Client: The target is a bacterial DUF3601 domain-containing protein: MSRFEVGKCYRVKKSFTALRDKFETGELLTYKESAYSRYDGITGHIFRDETPSTRVWDIYDGDTPDFGDLFEEVR

The starting minibinder is: QYEIKSIEVLEPDVENGKYVYLVEINGEERIFDIEIKSSKPPPDGVISEETLNAIGERYLILRKKKKLLQ

This is the structural model for those sequences.
């Protein structure tokens, strides 16, 4: 299954803290794009919240987070 | 606290909306694989300011961690 789709809104299902940002249960985020750094081995999933401010979910290579456990599509 | 800019698109894959960028952060070149799941990628293949800022902010965080480990 596709992970995130550009422009789609997602709701945070349960709170978690990433490298630089916190995501709280119930927050609505619109997906923008993903950026992977070959040098750092980190994927950043980039969203915009409702304020609107940028939120980034940084994931290290080797981590296997469950996207469906953390986010649900709204619509 | 950082200077970041996109230098060039190295490996465009318009059909899949995936681009490899050469980015410079404070004079250091980094390669980023940016995935855009859209049939219409940004004009000229330019990375958005939001994405560039996100990359730069991560650079600062990682640089701080490196200093703490020295």
């Amino acid at each position: 299954m596709s992970r995130f789709e550009v422009g789609k809104c997602y709701r945070v299902k349960k709170s978690f803290t990433a490298l630089r940002d916190k995501f709280e249960t119930g927050e609505l985020l619109t997906y923008k794009e993903s950026a992977y750094s070959r040098y750092d081995g980190i994927t950043g999933h980039i969203f915009r919240d409702e304020t609107p401010s940028t939120r980034v979910w940084d994931i290290y290579d080797g981590d296997t987070p469950d996207f469906g456990d953390l986010f649900e599509e709204v619509r | 606290q950082y200077e970041i800019k996109s230098i060039e698109v190295l490996e465009p894959d318009v059909e899949n909306g995936k681009y490899v960028y050469l980015v410079e952060i404070n004079g250091e070149e980094r390669i980023f694989d940016i995935e855009i799941k859209s049939s219409k990628p940004p004009p000229d293949g330019v990375i958005s300011e939001e994405t560039l800022n996100a990359i730069g902010e991560r650079y600062l965080i990682l640089r701080k961690k490196k200093k703490l480990l020295q």

Consultant: All structures and binding effects discussed here are predicted by computation, not measured in a laboratory.

Client: What does R58V do, in the binder's helix?

Consultant: It is predicted to improve binding greatly. The arginine forms a salt bridge with target D58 and touches target L19 and I42, but lies near the like charge of target R20. Valine rests against target A35 in a shifted pose. A compact nonpolar side chain probably suits this patch better, and it removes the repulsion. This mutant becomes the baseline.

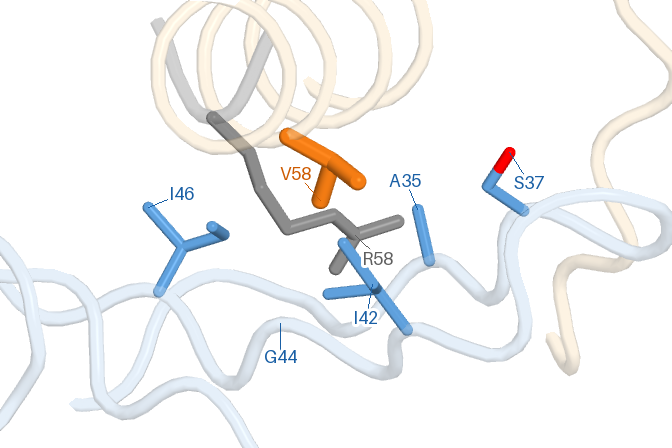
R58V near target A35, S37, I42, G44 and I46, with the old side chain gray, the new one orange and target residues blue. The close-ups each come from a single predicted structure, whose polar contacts are dashed; the discussion ignores those that don't recur across predictions.

Client: And V20L, in the second strand?

Consultant: That is predicted to be strongly deleterious. Valine only grazes target R38, while leucine makes no lasting contact and the binder sits differently. So small a lost contact hardly explains the result.

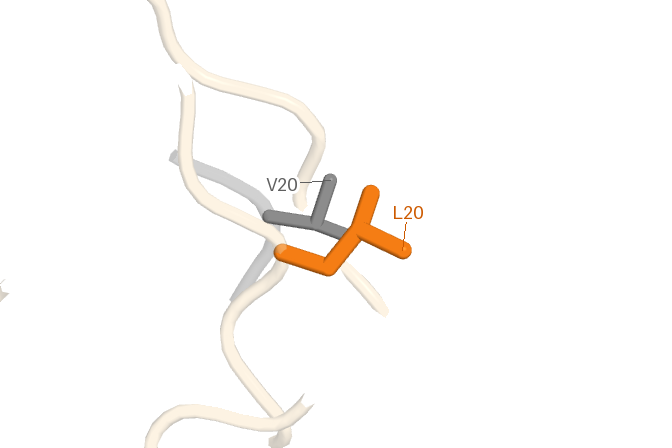
V20L, with no target residue near enough to draw.

Client: What about A54V, in the helix?

Consultant: It is predicted to impair binding severely. Alanine lies against target E33. Valine instead meets target I46 and V56, with a backbone hydrogen bond to target R20. The pose shifts and binder E57 loses target T54, suggesting that the extra bulk displaces the helix.

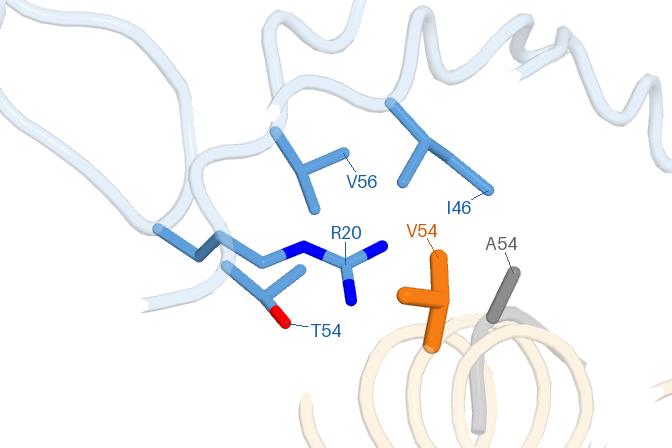
A54V with target R20, I46, T54 and V56.

Client: Suppose F32I in the third strand comes with L68F near the helix's end?

Consultant: Together they are predicted to be highly deleterious. Binder F32 rests on target S37 and binder L68 on target L19, and neither replacement keeps a steady contact. The pose moves, breaking the backbone hydrogen bond between binder I31 and target R38. Either mutation could be responsible.

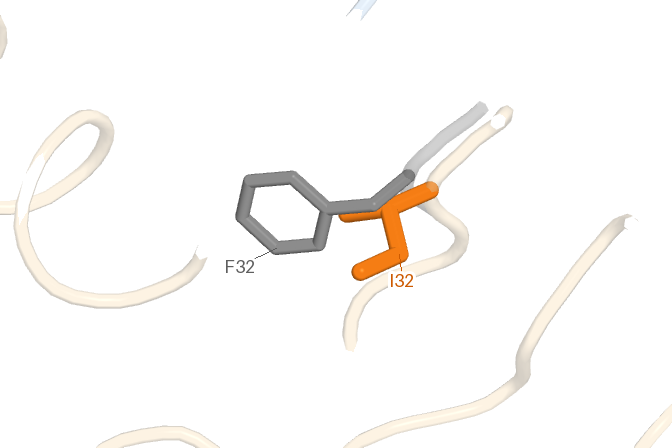
F32I, with no target residue within drawing range.

Client: How about R30K in the third strand, plus V58L?

Consultant: The pair is predicted to be neutral. Lysine keeps the arginine's salt bridge to target D40, and leucine extends beyond target A35 to Y36 and S37. Elsewhere, the hydrogen bond to target E33 passes from binder T51 to N53. Preserving charge at 30 and nonpolar character at 58 seems tolerable, but the baseline stays.

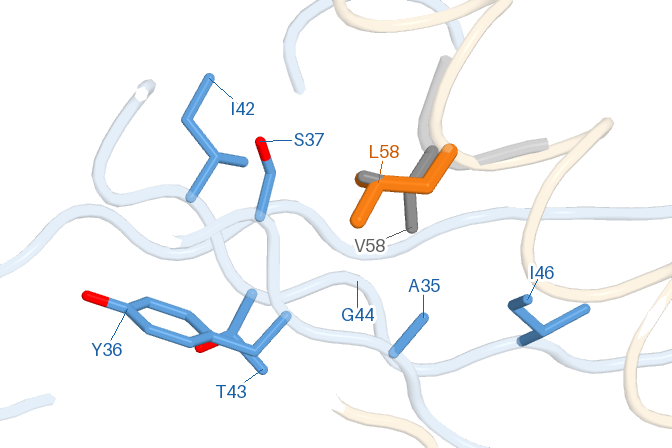
V58L with target A35, Y36, S37, I42, T43, G44 and I46.

Client: What happens with E57L, in the helix?

Consultant: Binding is predicted to be badly impaired. Glutamate forms a salt bridge with target R20 and lies against target T54 and V56. Leucine holds none of these, and binder V58 loses target A35. The acid probably helps anchor the helix.

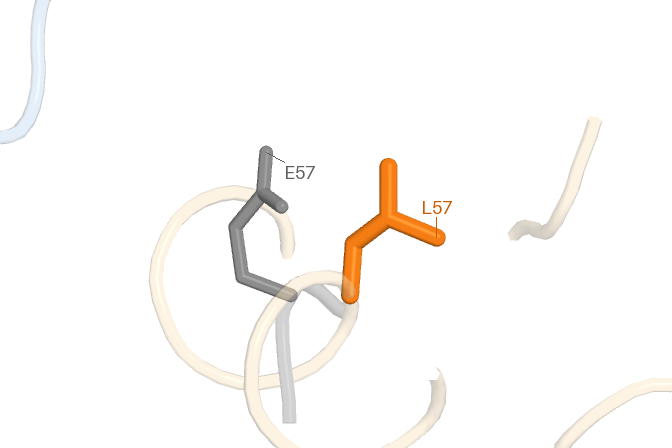
E57L, with no target residue close enough to show.

Client: And K37P with S39G, in the loop after the third strand?

Consultant: This combination is predicted to be beneficial. Lysine's hydrogen bond to the backbone of target S2 disappears, and neither proline nor glycine steadily touches the target; nor does the original serine. Contacts therefore don't explain the gain. Proline restricts a backbone and glycine permits unusual turns, so the loop's shape may matter. Both mutations join R58V in the baseline.

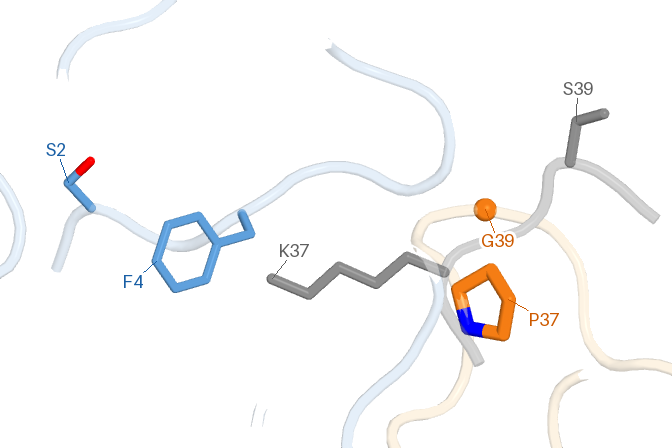
K37P and S39G with target S2 and F4.

Client: How does A54V fare with that loop in place?

Consultant: It is again predicted to be strongly deleterious. Valine trades alanine's contact with target E33 for target I46 and V56, the pose shifts, and binder E57 loses target T54 and V56. The repetition suggests that this position needs to stay small.

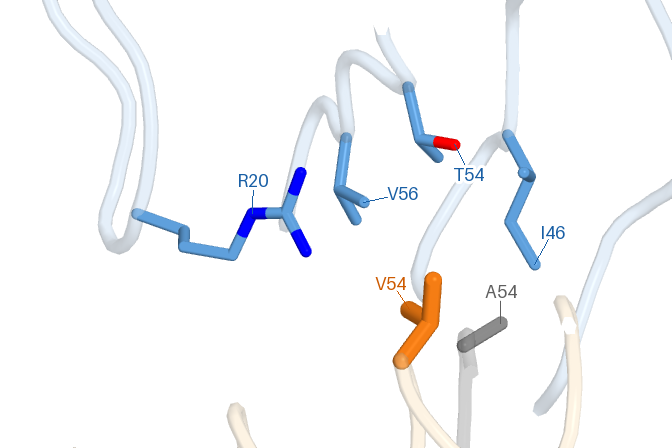
A54V in the altered-loop design, with target R20, I46, T54 and V56.

Client: What if V58R restores the starting residue?

Consultant: The reversal is predicted to impair binding sharply. Valine sits against target A35, whereas with arginine no reliable binding arrangement emerges. That fits a site that prefers a nonpolar side chain to a long, positive one.

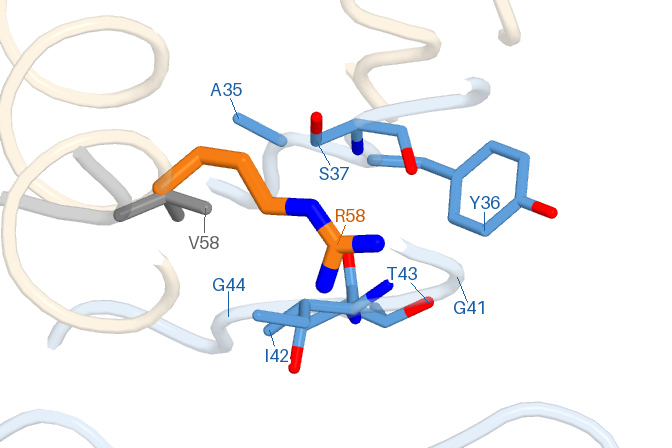
V58R with target A35, Y36, S37, G41, I42, T43 and G44.

Client: And V58R together with K65L, further along the helix?

Consultant: That mutant is predicted to be very deleterious too. In the baseline, binder V58 touches target A35 and binder K65 touches target Y60, but the mutant's placement is too uncertain to assign contacts. V58R does great harm alone, so K65L cannot be judged.

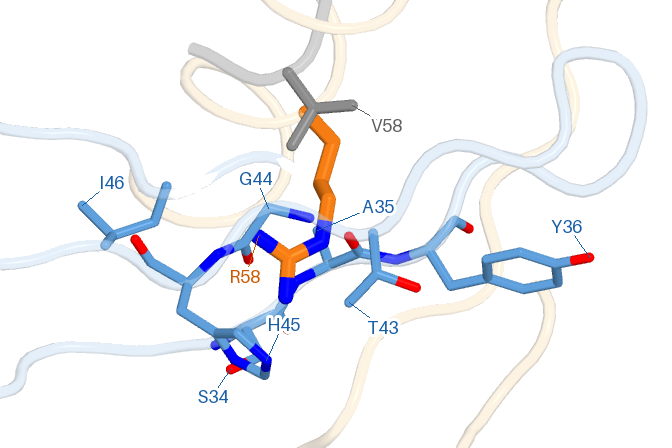
V58R with target S34, A35, Y36, T43, G44, H45 and I46.

Client: What does E57D do?

Consultant: It is predicted to impair binding substantially. Aspartate keeps the salt bridge to target R20 but loses glutamate's contacts with target T54 and V56. The binder shifts, and its A54 and V58 leave target E33 and A35. Taken with E57L, this suggests that both charge and reach matter.

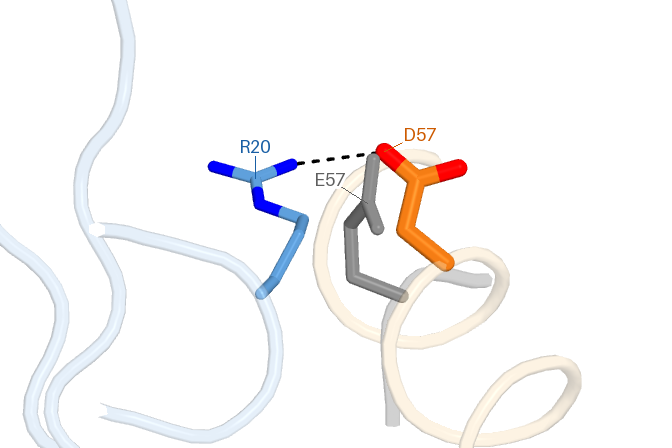
E57D with target R20.

Client: How about E50L and L68I, at opposite ends of the helix?

Consultant: A strongly deleterious effect is predicted. Binder E50 only brushes target E33, and binder L68 leans on target L19. The mutant has no dependable pose, and the effects of removing a charge and changing the branching cannot be separated.

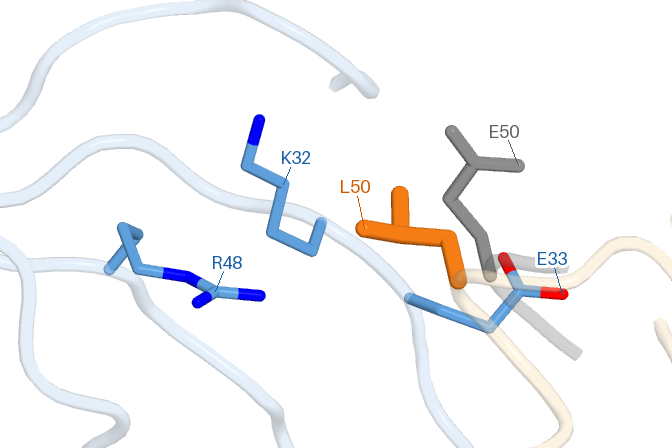
E50L with target K32, E33 and R48.

Client: What about P37K, keeping the binder's G39?

Consultant: It is predicted to impair binding heavily. Proline has no steady target contact, and lysine merely skims target V6. Yet the pose shifts and binder R30 loses its salt bridge to target D40. Proline therefore appears important alongside G39, perhaps by shaping the loop.

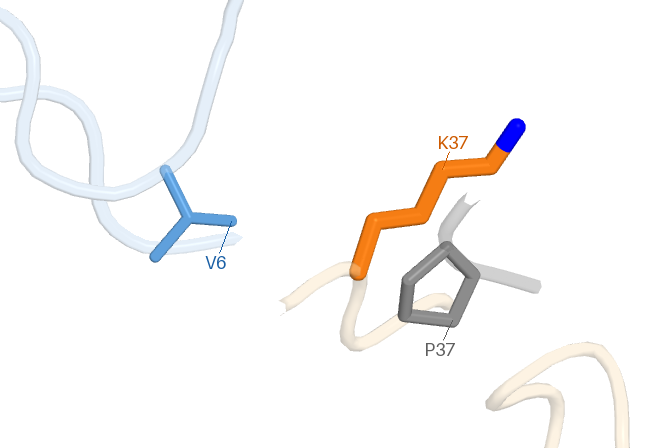
P37K with target V6.

Client: And F32T, in the third strand?

Consultant: That change is predicted to be severely deleterious. Phenylalanine lies against target S37, while threonine leaves the binder's placement uncertain. Since F32I also appears in a much weaker predicted binder, the broad ring may supply packing that smaller, branched side chains cannot.

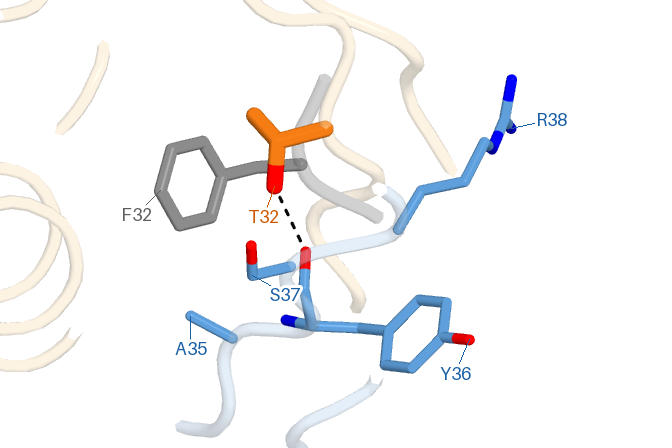
F32T with target A35, Y36, S37 and R38.

Client: What of D33E in the same strand, combined with E50I?

Consultant: They are predicted to impair binding greatly. Binder D33 bonds backbone to backbone with target Y36 and forms a salt bridge with target R38, while binder E50 has only a glancing contact with target E33. The mutant has no trustworthy pose. A longer acid might fit poorly, but E50I could equally be the cause.

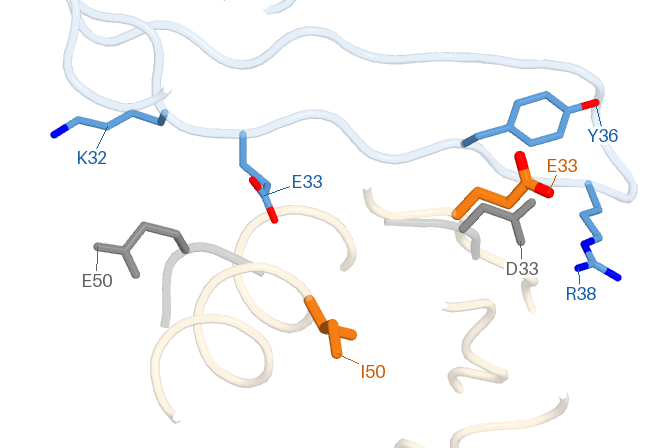
D33E and E50I with target K32, E33, Y36 and R38.

Client: And K40S, in the loop before the helix?

Consultant: It is predicted to be strongly deleterious. Neither lysine nor serine holds a contact with the target. Binder D33 loses its packing against target R38, and binder E57 against target V56, but why this mutation would cause that is unclear.

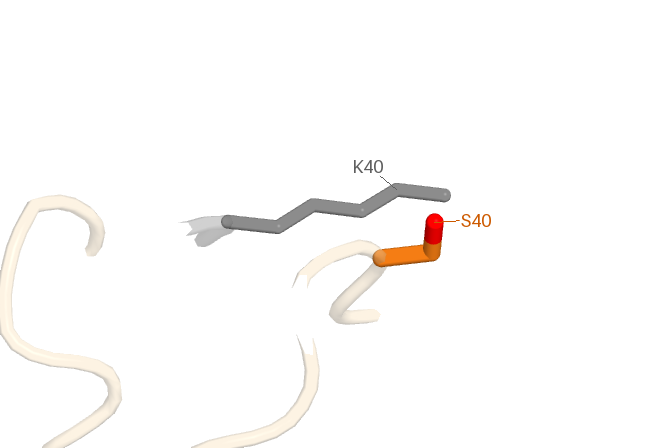
K40S, with no target residue near enough to appear.

Client: Which design comes out best overall?

Consultant: The baseline carrying R58V, K37P and S39G, which is predicted to bind far better than the start, with a confidently modelled interface: QYEIKSIEVLEPDVENGKYVYLVEINGEERIFDIEIPSGKPPPDGVISEETLNAIGEVYLILRKKKKLLQ

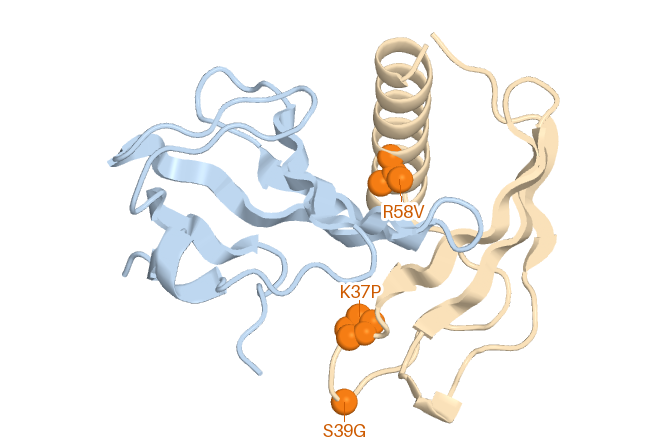
The whole final complex, with the target pale blue, the binder pale orange and side chains that differ from the start as orange spheres.

Client: So what does this target want from a binder?

Consultant: The predictions favor a strand and a helix working together. In the strand, binder I31 and D33 pair through their backbones with target R38 and Y36. Around them, the model favors a large ring at binder 32, a positive residue at binder 30 facing target D40, and acids at binder 33 and 35 facing target R38 and R3.

In the helix, the predictions favor a small alanine at 54, a full-length glutamate at 57 for target R20, and a nonpolar residue at 58 against target A35: valine, or possibly leucine. Binder I61, L62, K64, K65 and L68 extend the interface over target L19, R20, I42 and Y60, though none is tested alone. Keeping binder V20, K40 and the loop's P37 with G39 is also favored, despite little direct contact.

They argue against arginine at binder 58, extra bulk at 54, a shorter or uncharged side chain at 57, and small branched residues at 32.